The site on this Pseudomonas antibiotic biosynthesis monooxygenase poses a problem of mixed chemistry. It is largely helical, with acidic and polar side chains lying beside a hydrophobic patch, so an antibody must cover the nonpolar surface without leaving nearby charges unpaired. All structures and affinity changes here are computed, not measured, and the changes follow how a structure prediction model rates each variant's interface.

Target: MPQSSAVSHLVFARARKGQSEKLGARLLALIEPSRNASGCLSFALVNAPQDPDLWLISGSWASEDEMNNWLDAPHVQIFSEIVQTCMVSSLDFQTFATEQEAQAKALQMLRTI

Starting antibody Fv: VH: QVQLVQSGAEVKKPGSSVKVSCKASGGSISDDVVSWVRQAPGQGLEWMGWINPEDGRTNYAQKFQGRVIITADESSNTAYMELNSLKSEDTAVYYCAKPDRYRVLEGGELKWQYSDIWGQGTMVTVSS VL: DIVLTQTPLSLPVSLGDQASISCRSSQSVVDLFGINRLHWYLQKPGQSPKLLIYKVSNRASGVPDRFSGSGSGTDFTLKISRVEAEDLGVYFCSQKLLLSQRTFGAGTKLELK

The predicted pose of the binder on its target:
């Protein structure tokens, strides 16, 4: 498979009660390093408008190789931290072949609130 | 191209402390995590912890929690591991290590390639 | 802690032989991103360990193609298609899951008969 195939991902993070502001602050630290990473096409953090405990990270990468390199970066340790310090009740990572599929999933999750 | 050079061998008494240095050359100490691993004579490898020098965050193995302190100094391009309350079973070679990543052209595409870099090791002997 | 069990602990060979080393983990080494975080190292006499294979099957820089890795989940294998003198030493598997303490197998000594 040629590496020229872009890939997108979503991360859904659900805060434990009382942890949403802290979780959001910690996830925000991931944004600038990820946007500057090799092959990053976009990277954003959103808090669900109707559910303050739900946080969504969306990212798009020039190739799966570039996304996998990002998954090896030291900033990804933030995901371990938020689990180990009990900031989240769930953390879910999904990948998509297209940005349109990722966007559709994101809208689905944001509307169910 | 990046090299890690560690401080020299040390002989310590039980109950004392040791601080081993790990200096990077040909690259920055801060561009990825620095890990510490030890190896007792004739035995296998034991992970001690790591530091992310960019933000100073650390993760220590449970066995060493409370006894180990890992630090980094960007200005000297050096990471440190300090082990307190030494016992004879702490006699080992102590290594620092960090990832080394670069791109290669493979099949018409640039792909990430990985290796790692280990210091030469520092022998610490704990004896009465 | 995830225990990694290597077999055999000693593997006597003749030069040119095929060699096979097993690593079994007490728990899955698949992370939340779906990546098997299982790696192989070689430590030659008097030297620091060196990375051979990362993420199961990817050869590190400068590692010859006679080295291959396979497996998933809890069972992994390192193979050497034709053993050369420079391949002698101790092989370690290691897991590096974000949420657990990094661990190493006890090692497999590859030595001449």
């Amino acid at each position: 498979m040629p590496q020229s195939s872009a890939v997108s991902h979503l991360v859904f993070a659900r805060a434990r009660k009382g942890q949403s502001e802290k979780l959001g602050a910690r996830l925000l630290a991931l944004i600038e390093p990820s946007r500057n990473a090799s092959g990053c096409l976009s990277f954003a953090l959103v808090n669900a408008p109707q559910d303050p405990d739900l946080w969504l990270i969306s990212g798009s990468w020039a190739s799966e190789d570039e996304m996998n390199n990002w998954l090896d970066a030291p900033h990804v340790q933030i995901f371990s931290e938020i689990v180990q310090t009990c900031m989240v009740s769930s953390l879910d990572f999904q990948t998509f072949a297209t940005e349109q599929e990722a966007q559709a999933k994101a809208l689905q999750m944001l509307r169910t609130i | 191209q990046v090299q890690l050079v560690q401080s020299g061998a040390e002989v310590k008494k039980p109950g004392s402390s040791v601080k081993v240095s790990c200096k990077a050359s040909g690259g920055s100490i801060s561009d990825d995590v620095v890990s510490w691993v030890r190896q007792a004579p004739g035995q296998g490898l034991e992970w001690m912890g790591w530091i992310n020098p960019e933000d100073g965050r650390t993760n220590y193995a449970q066995k060493f929690q409370g006894r180990v302190i890992i630090t980094a100094d960007e200005s000297s391009n050096t990471a440190y591991m300090e082990l307190n309350s030494l016992k004879s079973e702490d006699t080992a070679v102590y290594y620092c290590a960090k990832p080394d990543r670069y791109r290669v052209l493979e099949g018409g595409e640039l792909k990430w390639q990985y290796s790692d870099i280990w210091g030469q090791g520092t022998m610490v002997t704990v004896s009465s | 802690d995830i225990v990694l069990t290597q077999t055999p602990l000693s593997l006597p060979v003749s030069l040119g032989d095929q060699a096979s080393i097993s690593c079994r983990s007490s728990q899955s080494v698949v992370d939340l991103f779906g990546i098997n975080r299982l790696h192989w190292y070689l430590q030659k006499p008097g030297q620091s360990p060196k990375l051979l294979i990362y993420k199961v099957s990817n050869r590190a820089s400068g590692v010859p193609d006679r080295f291959s890795g396979s497996g998933s989940g809890t069972d992994f294998t390192l193979k050497i298609s034709r053993v050369e003198a420079e391949d002698l030493g101790v092989y370690f598997c290691s897991q590096k899951l974000l949420l657990s303490q990094r661990t190493f197998g006890a090692g497999t000594k590859l030595e001449l008969k």

Numbering is sequential along each chain. Residues marked heavy or light are the antibody's, and the rest are the target's. Initially, heavy CDR-H3 faces D65, E66 and N69, light CDR-L1 covers L71 and its neighbours, and light CDR-L3 lies along the helix around S80. Each design is made from, and compared with, the best so far, the working design.

## Design 1

Heavy K111R is expected to leave affinity about the same. Lysine and arginine both only graze D65 from CDR-H3, and the charge is conserved, so the starting antibody remains the working design.

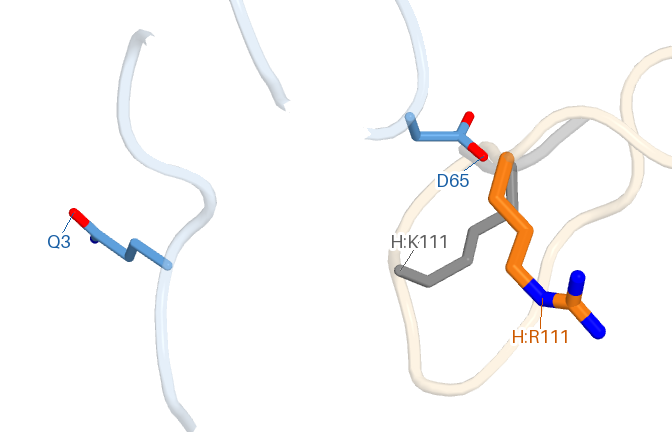
Heavy K111R near Q3 and D65, with the old side chain gray, the new one orange and target residues blue. Here and below, any dashes link polar atoms that lie close in one sampled model; the discussion ignores those that don't recur across predictions.

## Design 2

Heavy N52L + light L98K is expected to enhance affinity. The heavy-chain asparagine hardly reached P74, whereas leucine rests against Q77. Light K98 trades a backbone hydrogen bond to S80 for a hydrogen bond to the D72 backbone and contact with Q77, and light L32 gains contact with V83. A cation plausibly suits this acidic neighbourhood, though either mutation could be responsible. Both enter the working design.

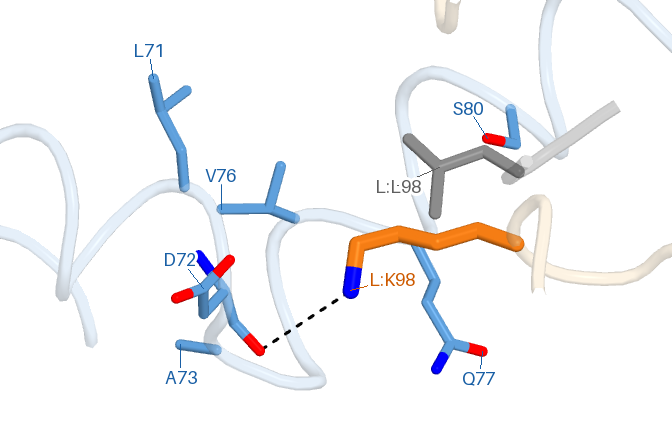
Light L98K with L71, D72, A73, V76, Q77 and S80.

## Design 3

With heavy I29L + light L99F, affinity is expected to fall. Heavy position 29 makes no lasting target contact either way. Light L99 lay along Q77, S80 and E81, but the phenylalanine sits on P74 and Q77, while heavy L52 and light K98 lose Q77. The ring may be displacing its neighbours, or the heavy mutation may shift the loops indirectly. The pair is dropped.

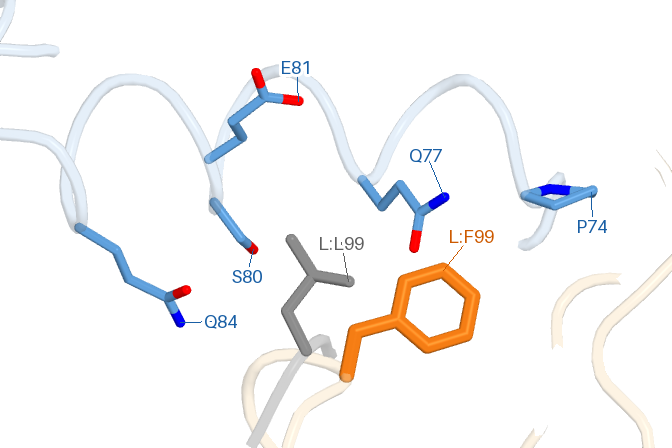
Light L99F with P74, Q77, S80, E81 and Q84.

## Design 4

Heavy K111Y + light K98L is expected to reduce affinity. The tyrosine keeps contact with D65 and also reaches M1 and P2, while heavy E109 loses its hydrogen bond to S4. Light L98 recovers the backbone bond to S80 but gives up the one to D72. Removing positive charge from an acidic site may be the cost, and both lysines stay.

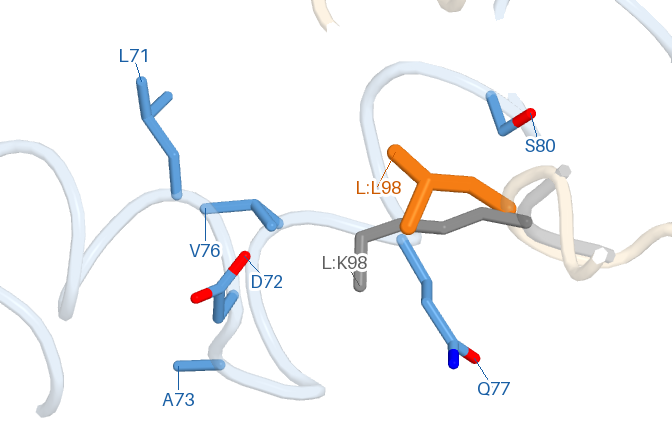
Light K98L with L71, D72, A73, V76, Q77 and S80.

## Design 5

An enhancement in affinity is expected from heavy R57K + heavy R103K + heavy Y114Q + light R102H. The lysines preserve what the arginines did: heavy K57 pairs with E81, still near the like charge of R26, and heavy K103 bonds to S38 and E66. Heavy Q114 just reaches D72, where tyrosine made no steady contact, and light position 102 stays off the target. These small shifts do not clearly explain the gain. All four mutations are carried forward.

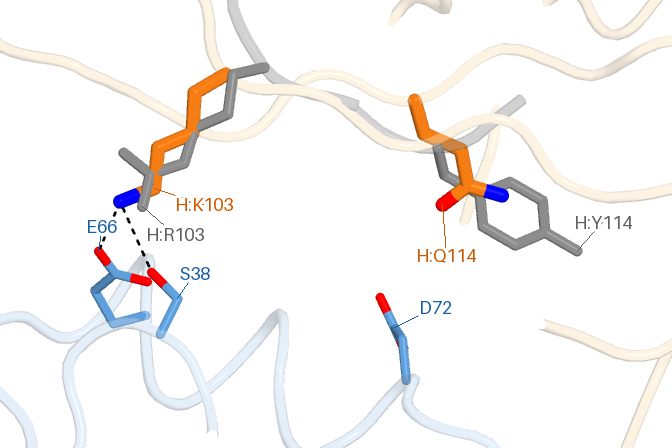
Heavy R103K and heavy Y114Q with S38, E66 and D72.

## Design 6

Heavy W112R + light K98L is expected to reduce affinity sharply. The tryptophan spread across S38, D65, E66 and N69, hydrogen bonding to both acids, and the lysine leaned on Q77. The variant cannot be placed reliably on the target, so its contacts are unknown, and it is discarded.

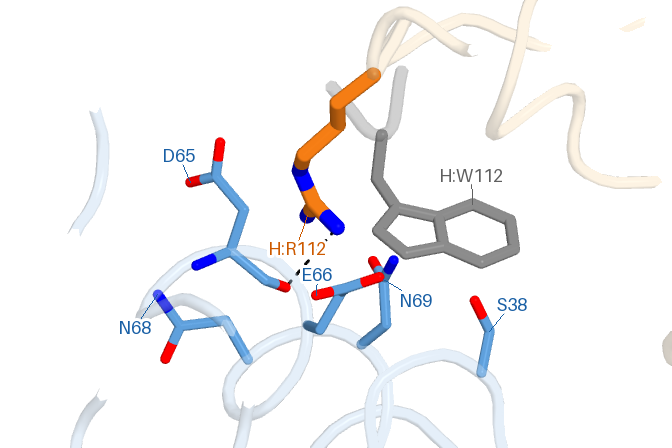
Heavy W112R with S38, D65, E66, N68 and N69.

## Design 7

Little change in affinity is expected from heavy L110E + light S100L. Old and new residues alike only brush the target, the heavy one at D65 and the light one at Q84. Such marginal contact probably explains why even an acid near D65 is tolerated. Neither mutation is kept.

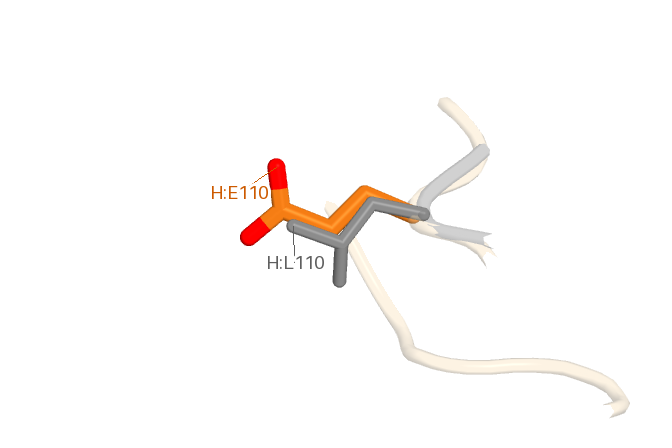
Heavy L110E, with no target residue close enough to draw.

## Design 8

For heavy D32Y + heavy K57R + heavy W112Y + light L99Y, expected affinity drops steeply. The original residues engaged P74, E81, the surface around D65 and the helix around S80, respectively. No dependable complex emerges. Shrinking the tryptophan is a plausible cause, but the mutations cannot be separated, and all are dropped.

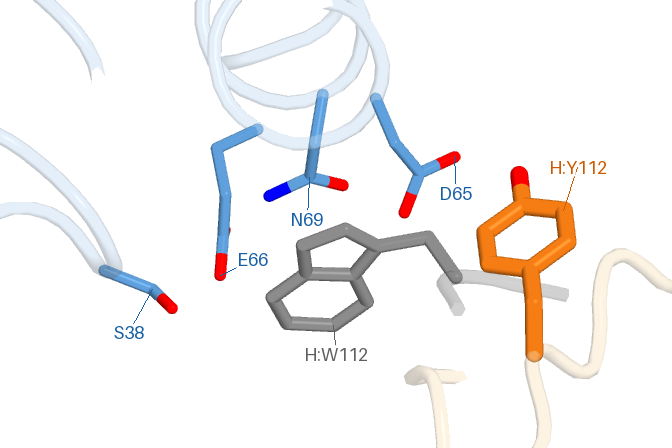
Heavy W112Y laid onto the earlier design's pose, with S38, D65, E66 and N69.

## Design 9

Heavy D31N + heavy G108T + light K55E + light L99V is expected to reduce affinity greatly. The two heavy positions had little or no target contact, but light K55 formed a salt bridge with D72, and light L99 lay against the helix. Glutamate would put acid against acid, and valine has less reach. With the variant's placement uncertain, these remain inferences. The working design stands.

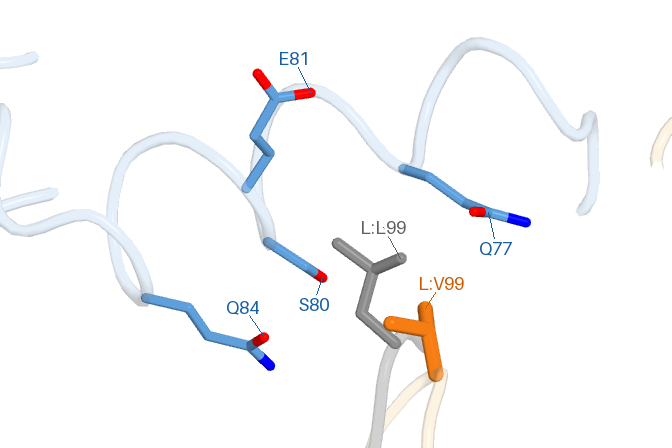
Light L99V laid onto the earlier design's pose, with Q77, S80, E81 and Q84.

## Design 10

Heavy W112R alone is expected to cause a large loss of affinity. The arginine looks well matched, forming salt bridges with D65 and E66, hydrogen bonding to S38 and touching N69. Yet exposed salt bridges must compete with water, and they apparently cannot replace the broad, rigid indole and the backbone bond to D65 that goes with it. This mutation could by itself account for design 6. Tryptophan stays.

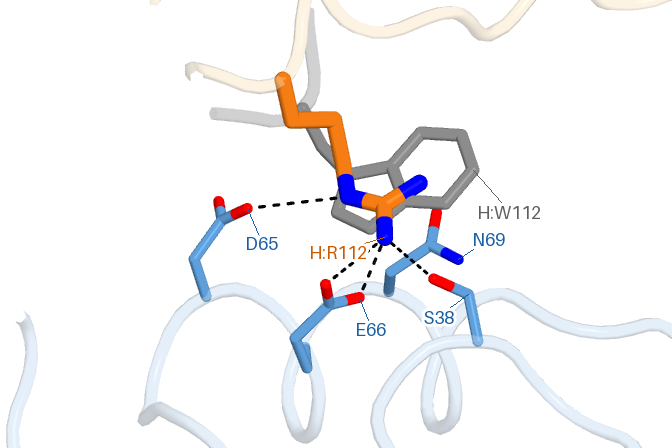
Heavy W112R with S38, D65, E66 and N69.

## Design 11

Heavy K111L + light F33L + light K55E + light L99F brings a steep expected reduction in affinity, and no trustworthy binding geometry. Heavy K111 was peripheral and light L99 lay on the helix, while light F33 nestled among L71, V76, F79 and F93. Leucine may underfill that patch, and the charge facing D72 is again reversed. None of the mutations is retained.

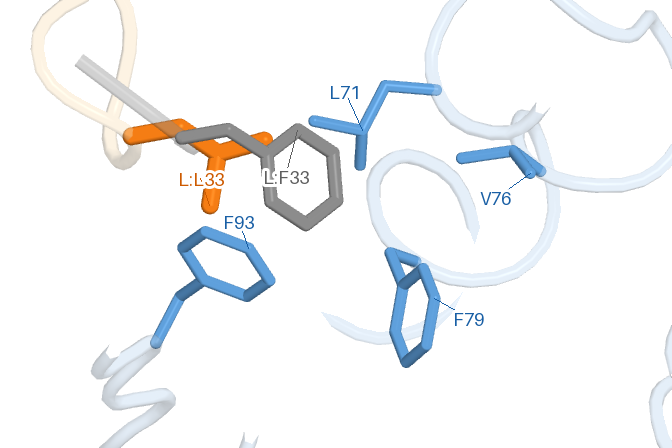
Light F33L laid onto the earlier design's pose, with L71, V76, F79 and F93.

## Design 12

Affinity is expected to fall markedly with heavy E109I + light K55N. Isoleucine cannot make the glutamate's side-chain hydrogen bond to S4, nor asparagine the lysine's salt bridge to D72. The complex is too uncertain to read and the pair is dropped. Designs 9 and 11 also removed light K55, which suggests that its charge matters, although it is never changed alone.

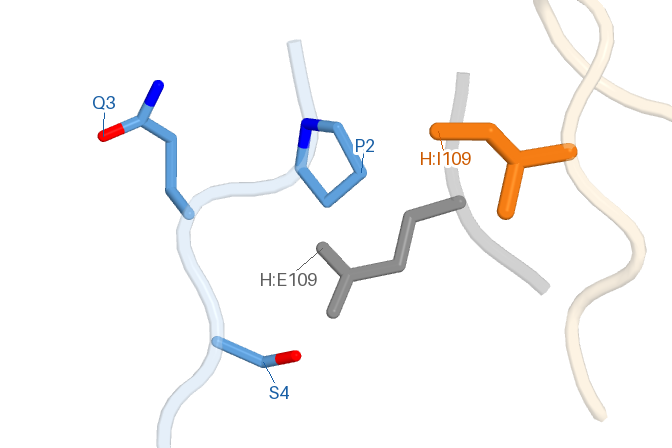
Heavy E109I laid onto the earlier design's pose, with P2, Q3 and S4.

## Design 13

Light L99F alone is expected to enhance affinity. Phenylalanine keeps the leucine's contacts with Q77, S80 and E81, extends to Q84 and adds a backbone hydrogen bond to Q77. Elsewhere, heavy D55 gains a salt bridge with R26, and heavy Q114 a hydrogen bond to D72. The ring probably fits well over the aliphatic parts of these polar side chains. It sat differently in design 3, with another background and an accompanying mutation, so its benefit may depend on context. It joins the working design.

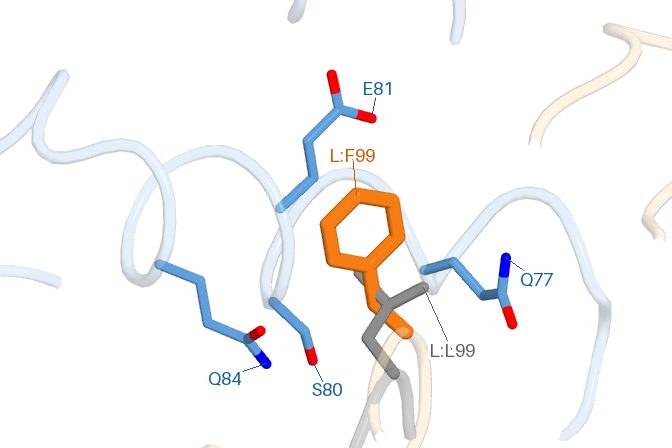
Light L99F with Q77, S80, E81 and Q84.

## Design 14

Heavy R101K + heavy K111I + light F99L + light S100D is expected to reduce affinity substantially. Heavy K101 keeps the hydrogen bond to N69 and gains a salt bridge with D72 but loses A73, and heavy I111 settles against D65. Against that, light L99 gives up Q84 and the backbone bond to Q77, light D100 loses serine's hydrogen bond to Q84, and heavy D55 parts from R26. Loosening the hold on the helix likely contributes. The set is discarded.

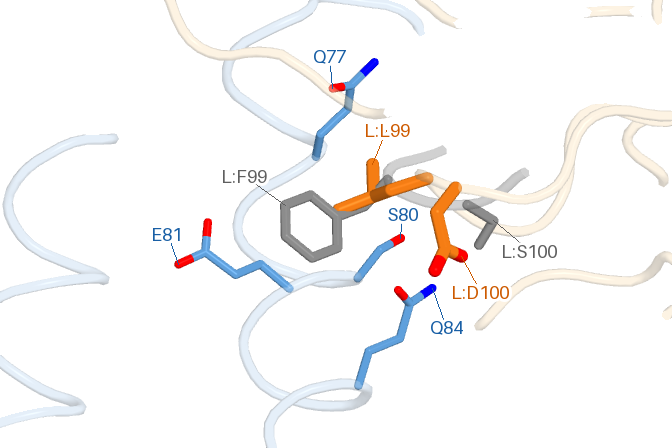
Light F99L and light S100D with Q77, S80, E81 and Q84.

## Design 15

Heavy D31H is expected to lower affinity. Both residues only skim P74, so direct contact does not explain it. The effect may pass through neighbouring CDR-H2, where heavy E54 fits less closely against H75 and heavy D55 loses R26. Aspartate stays.

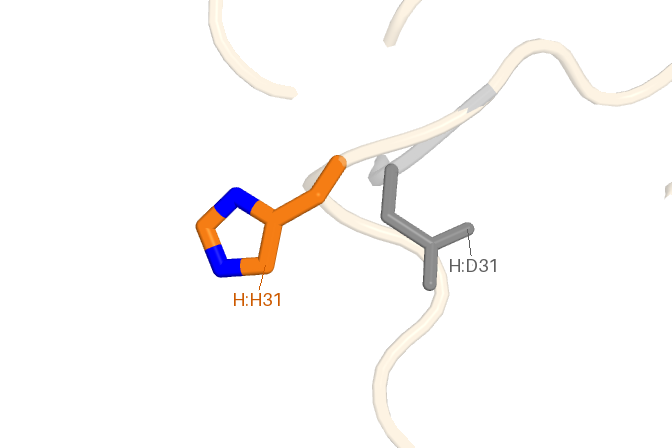
Heavy D31H, with no target residue close enough to draw.

## Design 16

A severe reduction in affinity is expected from light F33S. A small, polar serine cannot cover L71, V76, F79 and F93 as the ring did, and the antibody no longer finds a well-defined position. This single mutation points to light F33 as a hydrophobic anchor, and it is not kept.

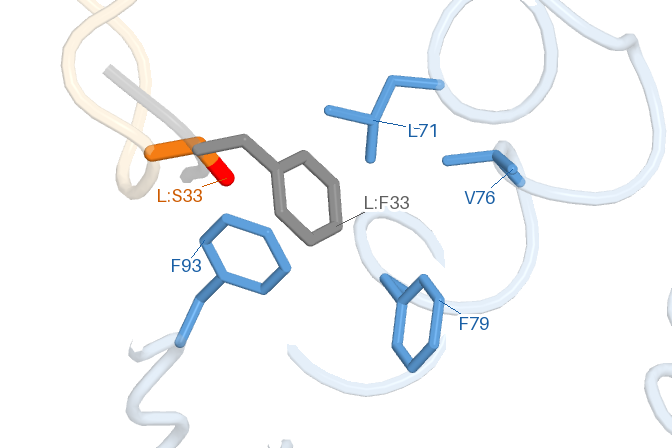
Light F33S laid onto the earlier design's pose, with L71, V76, F79 and F93.

## Design 17

Heavy D55N is expected to reduce affinity. Aspartate formed a salt bridge with R26, while asparagine, similar in size but neutral, makes no lasting contact. Heavy Q114 also loses its bond to D72. The charge appears to be what counts, so aspartate remains.

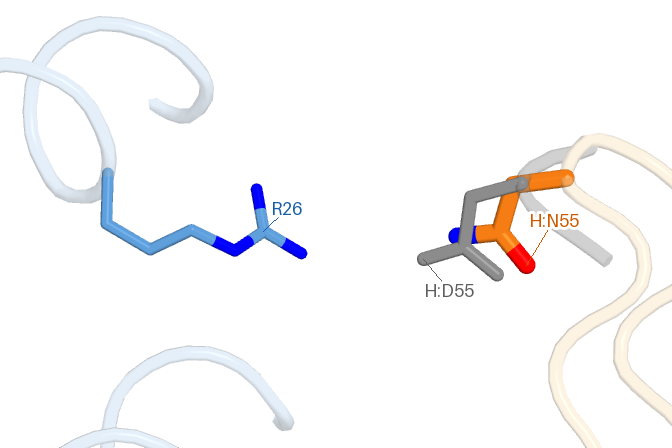
Heavy D55N with R26.

## The resulting antibody

Design 13 is the best overall, with a confidently modelled interface and an expected affinity far above the starting antibody's. It carries heavy N52L + R57K + R103K + Y114Q and light L98K + L99F + R102H.

Final sequence: VH: QVQLVQSGAEVKKPGSSVKVSCKASGGSISDDVVSWVRQAPGQGLEWMGWILPEDGKTNYAQKFQGRVIITADESSNTAYMELNSLKSEDTAVYYCAKPDRYKVLEGGELKWQQSDIWGQGTMVTVSS VL: DIVLTQTPLSLPVSLGDQASISCRSSQSVVDLFGINRLHWYLQKPGQSPKLLIYKVSNRASGVPDRFSGSGSGTDFTLKISRVEAEDLGVYFCSQKLKFSQHTFGAGTKLELK

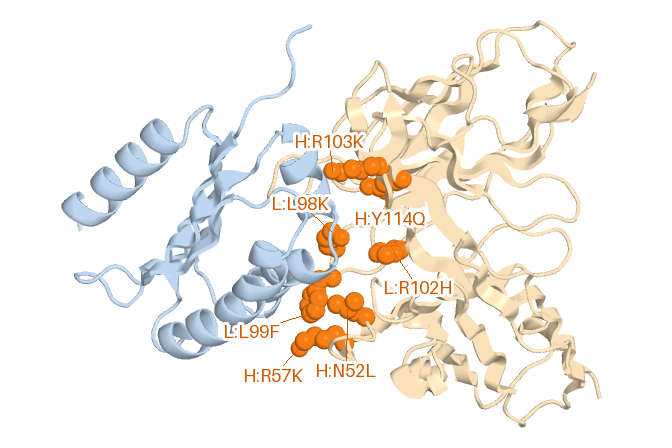
The whole final complex, with the target pale blue, the antibody pale orange and side chains that differ from the start as orange spheres.

## What the target wants

The predictions favor two aromatic anchors: light F33 in the patch formed by L71, V76, F79 and F93, and heavy W112 across S38, D65, E66 and N69. In the final background they also prefer phenylalanine to leucine at light 99, along the helix from Q77 to Q84.

Around these they favor complementary charge. Heavy D55 facing R26 is supported by a single mutation. Light K55 and light K98 near D72 are supported only by combined changes, and cations at heavy 57 and 103 pair with E81 and E66 but are never tested against neutral residues.

The predictions argue against shrinking the light-chain anchor, trading the tryptophan for salt bridges, neutralizing heavy D55 and, less certainly, removing the positive charge at light 55. Some marginal positions, such as heavy 110, tolerate change, but heavy D31 shows that a residue can matter while scarcely meeting the target.